Researcher: The target is a pentatricopeptide repeat-containing protein from flowering plants, possibly just one domain of it.

Target sequence: MPSADHYGIMVYLLGRAGRLDKAHGLIKSMPMRPNVGVWGALLLTCQLHSNVELGEIAAQHCIEMEPDSSGYCSLLANIYASAERWDDAKRLRKMMEETKLTKTPGCSWMEST

Starting antibody Fv: VH: EVQLVESGGGLIQPGGSLRLSCAASGLTLSGYLMSWVRQAPGKGLEWVSVIYIIGKTDYADSVKGRFTISRDNSKNTLYLQMNSLRAEDTAVYYCARLDDSDISWGQGTLVTVSS VL: DIQMTQSPSSLSASVGDRVTITCQASQDINDVLNWYQQKPGKAPKLLIYDASSLQTGVPSRFSGSGSGTDFTFTISSLQPEDIATYYCQQLLDVPWTFGQGTRLEIK

Co-folded model of the target and the binder:
């Protein structure tokens, strides 16, 4: 049976090839719980292809698993910028700065959608 | 009608340079992966290069350092700059637009590298 | 790099025959494999994507199957217009390698 790490490699390759919906489908079909590396692979490749919708989903999972990490919000802001979603990128970066000042975990704006 | 039309092929001496163009009509190149594929006379298909939506590029080892893929979205045109050409680069060069479930191909342009 | 081994390299069959062509990948490519038809002097034409999904407008006599490393392309009843060279291609990881091709002829 493939390990979670094997799934992460496959998700990264599918996403890099532009098959982001297929990569997401593979995650949903995993027989064990996806680790943050698996969701992180999808998030990284969403940046490569400017895929906002799947980038938001992947980032939410990564942030829930590692709420003290600031890297996932930064990746999502880059995705918004690459898709010319400048207001969303700016809004997220402002929230990240406020989070550092208050030690509030994650990107709470994602829970309202 | 959707069309990809390659141009810029011809006869060139070894060590020379050519720039291939792939002009699109009826479709846009922005927002899609674009690729070059070549076929030597009487031989099989060989992948050459890809350009991703954000502009990152990848190349076959046989052309890396000599060929540069690029695009100009304002002209809806894909390019392949080929430098330091060798006899083994002789081929018909196709451009392709990759969609999730489809690939659109051009008709090809012949590049012949010979003394 | 992922190597694609296509068999056979050439094949003769009669109209109405079932034709089978195989591709083997050197590593797991899931189902990220396309099949193309190429007639002399023409660009390749996509027939099947993702190993088994038939492209719009392609006759139902064409089919594909497989996942992982072993893939099969089938023409259920060969027609005269199916004379061509057929290629598989993996599109999982660059370089996006092709099989060497199968030249199909009518007896």
């Amino acid at each position: 049976m493939p390990s979670a790490d094997h799934y992460g490699i496959m998700v990264y390759l599918l996403g890099r090839a532009g098959r982001l919906d297929k990569a997401h489908g593979l995650i949903k079909s995993m027989p064990m719980r996806p680790n943050v590396g698996v969701w992180g692979a999808l998030l990284l490749t969403c940046q490569l292809h400017s895929n906002v919708e799947l980038g938001e989903i992947a980032a939410q999972h990564c942030i829930e698993m590692e709420p003290d990490s600031s890297g996932y919000c930064s990746l999502l802001a880059n995705i918004y910028a690459s898709a010319e979603r400048w207001d969303d990128a700016k809004r997220l970066r402002k929230m990240m700065e406020e989070t550092k000042l208050t030690k509030t975990p994650g990107c709470s704006w994602m829970e309202s959608t | 009608e959707v069309q990809l039309v390659e141009s810029g092929g011809g006869l060139i001496q070894p060590g020379g340079s050519l720039r291939l163009s792939c002009a699109a009509s009826g479709l846009t190149l922005s927002g899609y992966l674009m690729s070059w594929v070549r076929q030597a006379p009487g031989k099989g298909l060989e992948w050459v290069s890809v350009i991703y939506i954000i502009g990152k590029t990848d190349y076959a080892d046989s052309v890396k350092g000599r060929f540069t893929i690029s695009r100009d979205n304002s002209k809806n045109t894909l390019y392949l700059q080929m430098n330091s050409l060798r006899a083994e680069d002789t081929a018909v060069y196709y451009c392709a637009r990759l969609d999730d479930s489809d690939i659109s191909w051009g008709q090809g342009t012949l590049v012949t590298v010979s003394s | 790099d992922i190597q694609m081994t296509q068999s056979p390299s050439s094949l003769s069959a009669s109209v109405g025959d079932r034709v089978t062509i195989t591709c083997q990948a050197s590593q797991d490519i899931n189902d990220v494999l396309n099949w193309y038809q190429q007639k002399p002097g023409k660009a390749p034409k996509l027939l099947i994507y993702d190993a088994s999904s038939l492209q719009t407008g392609v006759p139902s006599r064409f089919s594909g199957s497989g996942s992982g490393t072993d893939f099969t392309f089938t023409i259920s009843s060969l027609q005269p217009e199916d004379i061509a060279t057929y290629y598989c291609q993996q599109l999982l990881d660059v370089p996006w390698t092709f099989g060497q091709g199968t030249r199909l002829e009518i007896k």

Where is the site?

Modeller: It is mostly helical. The target presents nonpolar M10, L13, L14 and A17, charged R16, R19, D21 and K22, and a patch around L48 and H49. Numbering runs sequentially along each chain, and antibody residues carry VH or VL. All structures and binding effects here are computed, not measured.

Researcher: What does the first round, VH L33V with VL D31V, do?

Modeller: The pair is predicted to bind more weakly. In the parent sequence, our best so far, VH L33 rests against the target's H49 and VL D31 forms a salt bridge with K22. Valine is shorter than leucine and lacks aspartate's charge, but the variant has no reliable pose, and either swap could be responsible.

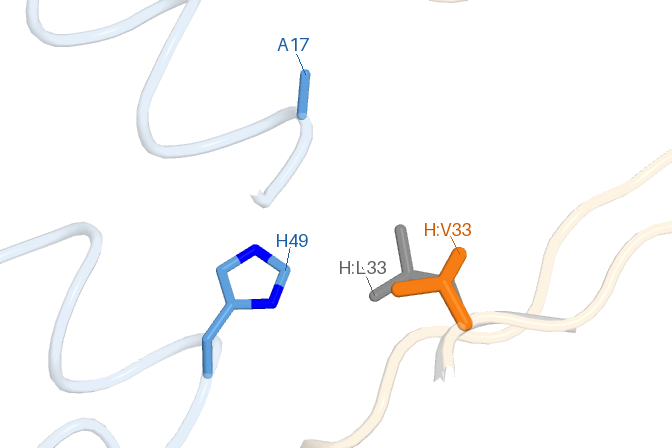
VH L33V overlaid on the parent pose near target A17 and H49, with the old side chain gray, the new one orange and target residues blue. In every panel, a dashed line is a polar contact in that particular model; the discussion ignores those that don't recur across predictions.

Researcher: And VH D100N with VL D28S?

Modeller: Together they are expected to reduce affinity. VH D100 pairs with the target's R19, though it also lies near negative D21, and VL D28 touches M10. Losing the salt bridge may outweigh any relief from repulsion, but the pose is uncertain and the swaps cannot be separated.

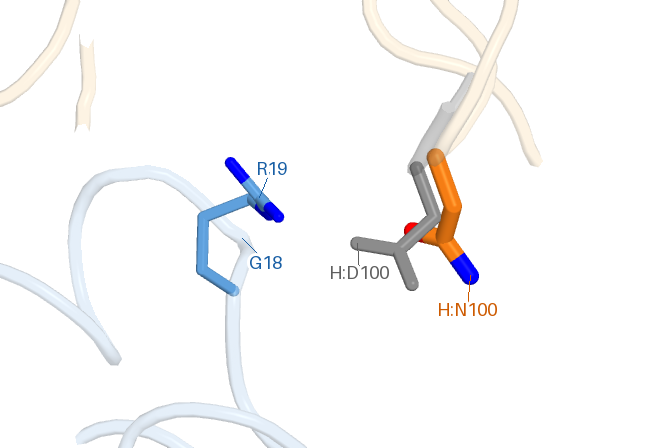
VH D100N overlaid on the parent pose near target G18 and R19.

Researcher: What about VL D50W?

Modeller: It is predicted to be damaging. The aspartate bridges to both R19 and K22 on the target, which a bulky, neutral tryptophan cannot do. That is the likely cost, although no dependable pose emerges.

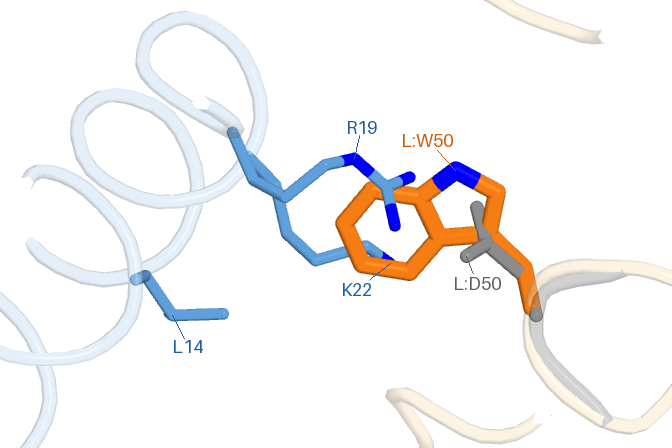
VL D50W overlaid on the parent pose near target L14, R19 and K22.

Researcher: How does VL N30K fare?

Modeller: Weaker binding is predicted. The asparagine only grazes the target's M10. The variant cannot be placed with confidence, but a charge may sit poorly beside that nonpolar surface.

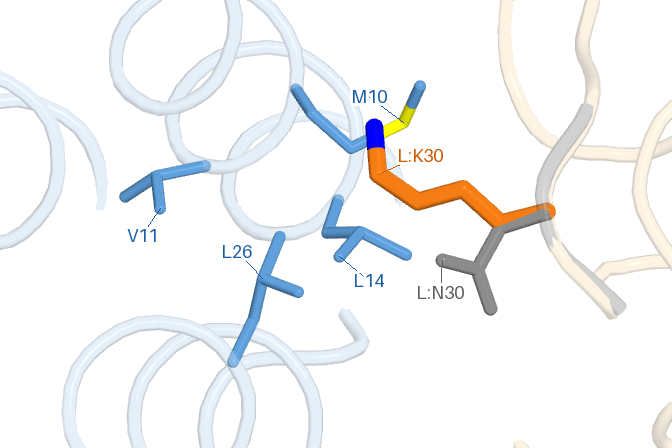
VL N30K overlaid on the parent pose near target M10, L14 and L26.

Researcher: And VH K56Q?

Modeller: This is predicted to bind much more tightly, and it becomes the parent sequence. The lysine lies against the target's L48 but brings a positive charge close to R16. Glutamine keeps the L48 contact without the charge, so relief from repulsion probably explains the gain. VL N30 also settles against M10.

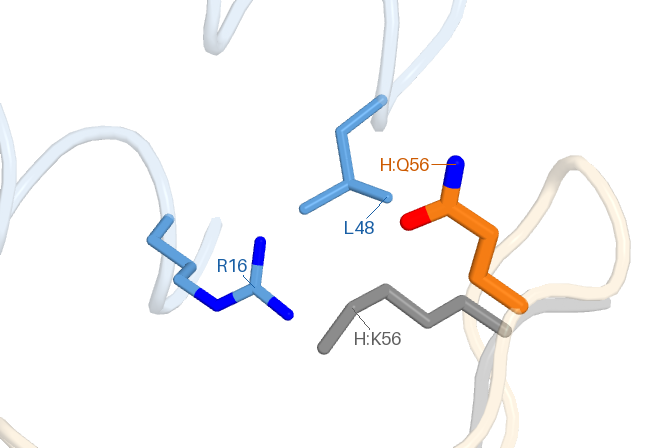
VH K56Q beside target R16 and L48.

Researcher: What happens with VL L92Q?

Modeller: Predicted affinity falls sharply. The leucine nestles among the target's M10, L13 and L14. A polar amide is presumably a poor partner for that hydrophobic cluster, though the variant's pose is unresolved.

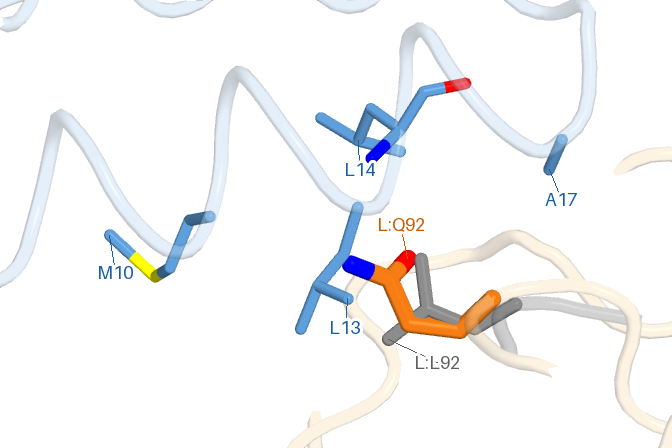
VL L92Q beside target M10, L13, L14 and A17.

Researcher: Next is VH Y52S with VH I54T.

Modeller: That combination is predicted to be very damaging. VH Y52 covers the target's L48 and H49, and VH I54 also meets L48. Both replacements are smaller and more polar, probably stripping away packing, but no trustworthy pose results and this round cannot apportion the loss.

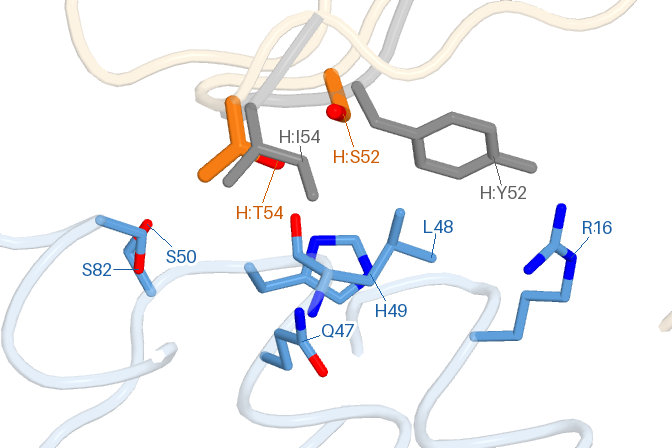
VH Y52S/I54T overlaid on the parent pose near target R16, L48 and H49.

Researcher: And VH I54L alone?

Modeller: It is predicted to be tolerated, with about the same affinity, so the parent sequence stays. The side chain moves from the target's L48 to S82, while VH Y52 loses L48 and VH I53 loses H49. The contacts do not explain why this costs so little.

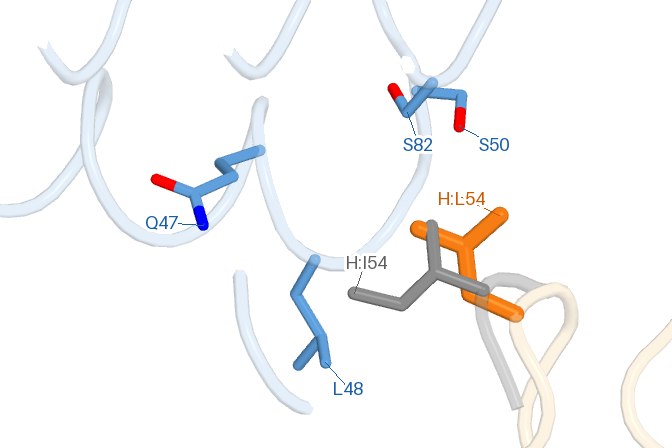
VH I54L beside target Q47, L48 and S82.

Researcher: What of VH I53V?

Modeller: It is expected to enhance affinity and is carried forward. Valine keeps the contact with the target's H49, and neighbouring VH I54 now reaches Q47. Trimming one carbon may let the loop sit more snugly.

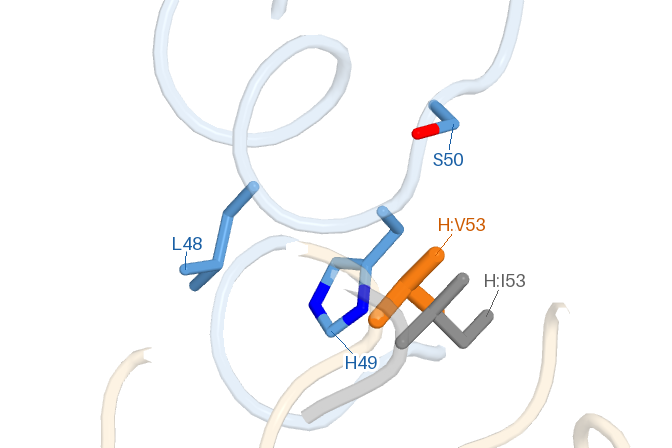
VH I53V beside target L48, H49 and S50.

Researcher: How about VH Y52N?

Modeller: Much weaker binding is predicted. The tyrosine by now spans the target's R16, L48 and H49, whereas asparagine offers just a hydrogen bond to the R16 backbone. Other contacts shift, with VH L33 leaving G18 and H49 for R19. One hydrogen bond apparently cannot replace the ring's broad surface.

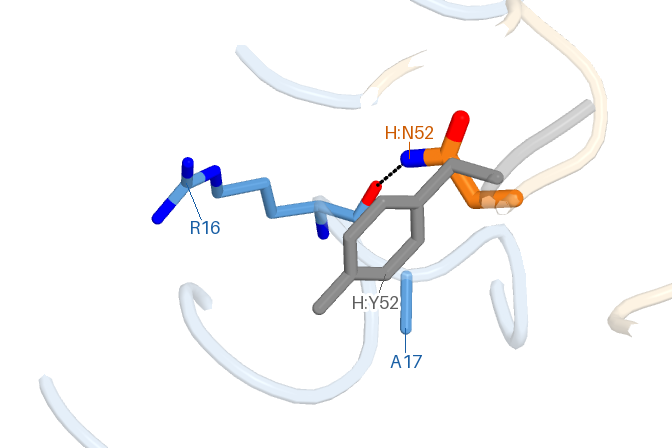
VH Y52N near target R16 and A17, with the parent laid onto the new pose.

Researcher: And VL D93S?

Modeller: That is expected to reduce affinity. The aspartate leans on the target's L13, which serine hardly reaches. Its initial salt bridge to R16 is already absent in this parent sequence, so lost packing is the more evident explanation.

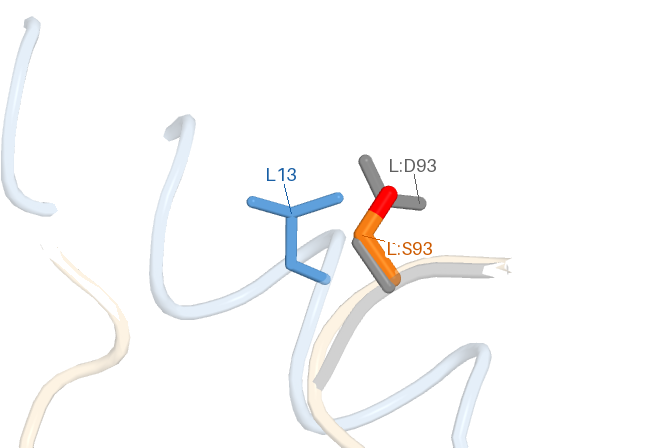
VL D93S beside target L13.

Researcher: What does VH Y52W do?

Modeller: It is predicted to bind more weakly. Tryptophan retains the target's R16 and L48 and adds a hydrogen bond to the R16 backbone, but gives up H49. VH L33 also loses G18, and VL W96 loses A17, suggesting that the larger ring disturbs the surrounding fit.

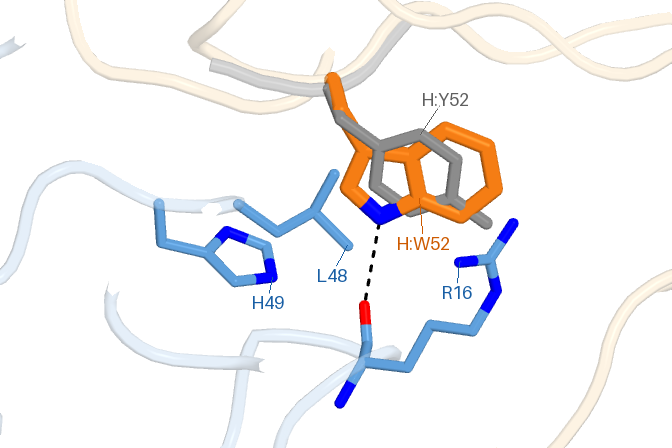
VH Y52W beside target R16, L48 and H49.

Researcher: And VH D58G?

Modeller: The swap is predicted to be damaging. Aspartate forms a salt bridge with the target's R16, while glycine makes no lasting contact. VH L33 loses G18 and VH I54 loses Q47 too, so the bridge may help hold VH in place.

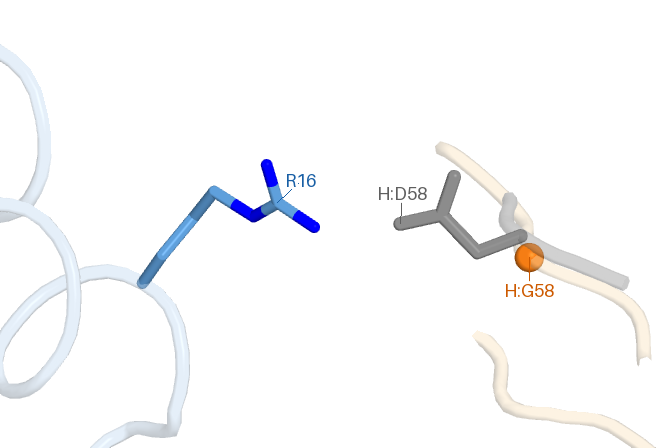
VH D58G beside target R16.

Researcher: What about VL D28M?

Modeller: Predicted affinity is essentially unchanged, and the swap is not kept. The aspartate only brushes the target's M10, and methionine finds no stable partner, although VL D50 gains packing against K22. Position 28 seems peripheral.

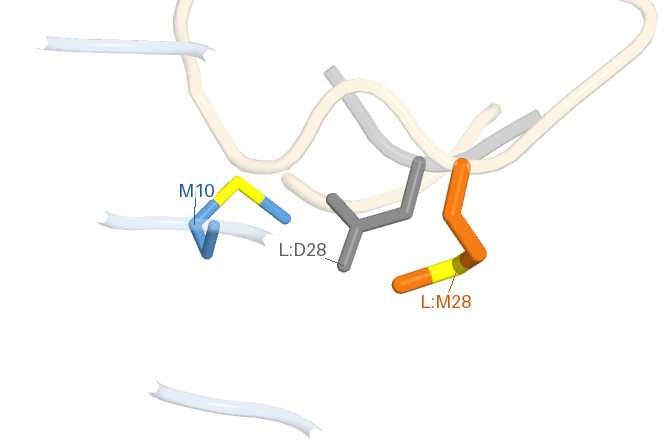
VL D28M beside target M10.

Researcher: How does VH V53L fare?

Modeller: It is expected to reduce affinity. Leucine, though longer, makes less contact with the target's H49 than valine does. VL D28 gains M10, but VH L33, Y52 and I54 lose G18, R16 and Q47 respectively. The position appears to suit a compact side chain.

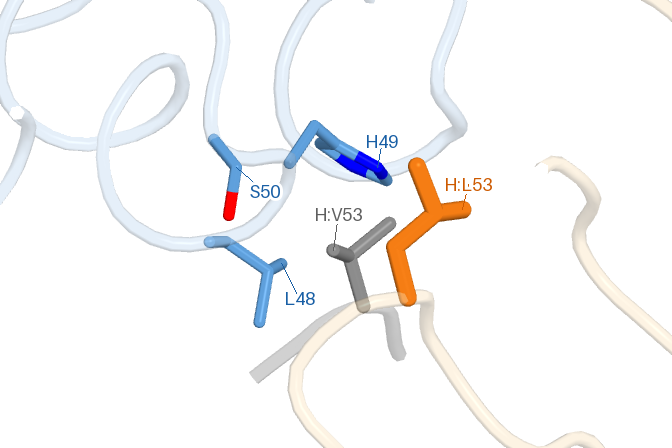
VH V53L beside target L48, H49 and S50.

Researcher: And VH Y52L?

Modeller: A large loss of affinity is predicted. Tyrosine's contacts with the target's R16, L48 and H49 give way to an uncertain pose. Taken with the other swaps here, this suggests that hydrophobicity alone is insufficient and that the ring's size and shape matter.

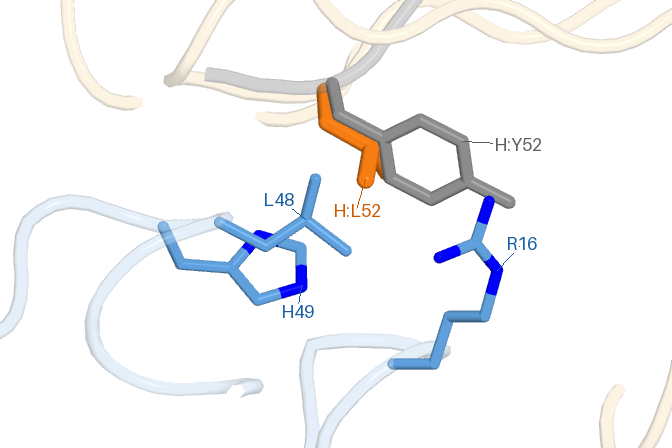
VH Y52L overlaid on the parent pose near target R16, L48 and H49.

Researcher: What about VL N30L/L91M?

Modeller: The pair is predicted to be advantageous and becomes the parent sequence. VL L30 fits against the target's M10 and L14, which asparagine only skims at this stage. VL position 91 scarcely meets A17 before or after. VL D50 gains packing against K22, while VL L92 loses M10. Better hydrophobic coverage from position 30 is a plausible cause, but neither swap appears alone.

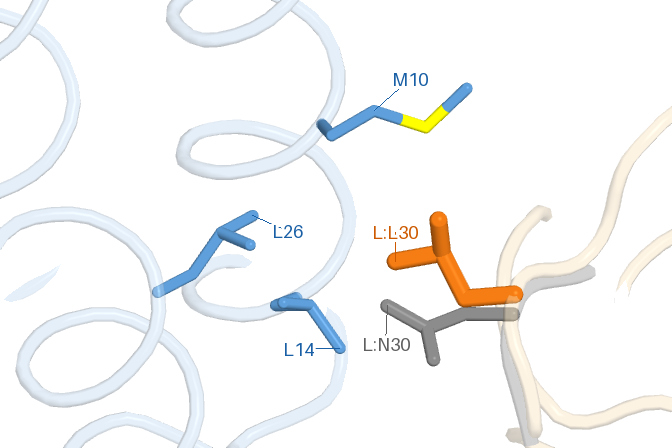
VL N30L beside target M10, L14 and L26.

Researcher: Which design is best overall?

Modeller: The one carrying VH I53V/K56Q and VL N30L/L91M. It is predicted to bind much more tightly than the start, with a confidently modelled interface.

Final sequences: VH: EVQLVESGGGLIQPGGSLRLSCAASGLTLSGYLMSWVRQAPGKGLEWVSVIYVIGQTDYADSVKGRFTISRDNSKNTLYLQMNSLRAEDTAVYYCARLDDSDISWGQGTLVTVSS VL: DIQMTQSPSSLSASVGDRVTITCQASQDILDVLNWYQQKPGKAPKLLIYDASSLQTGVPSRFSGSGSGTDFTFTISSLQPEDIATYYCQQMLDVPWTFGQGTRLEIK

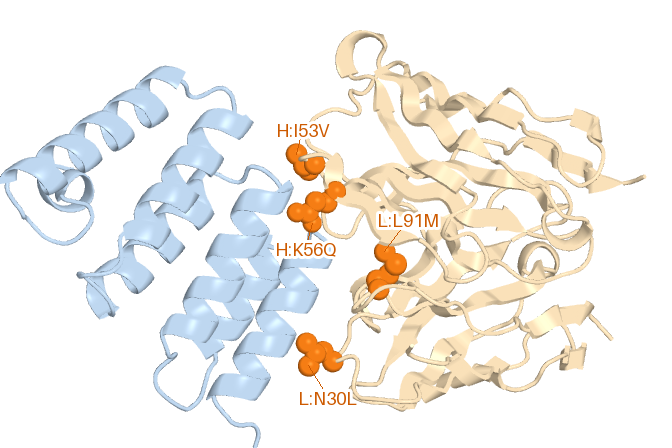
The final complex, with the target pale blue, the binder pale orange and side chains that differ from the start as orange spheres.

Researcher: So what does this target want from a binder?

Modeller: The predictions favor two packed patches supported by salt bridges. Around the target's L48 and H49, they favor tyrosine at VH 52, compact valine at VH 53, isoleucine or leucine at VH 54 and neutral glutamine at VH 56. Against M10, L13 and L14, they favor leucine at VL 92, aspartate over serine at VL 93 and probably leucine at VL 30.

They also favor aspartates facing the target's positive charges: VH D58 for R16, and VL D50 for R19 and K22. VH D100 and VL D31 make similar bridges, but like VH L33 they change only in paired swaps, so their individual worth is less certain. They argue against lysine at VH 56 or VL 30, a polar amide at VL 92, extra bulk at VH 53 and replacing the tyrosine at VH 52.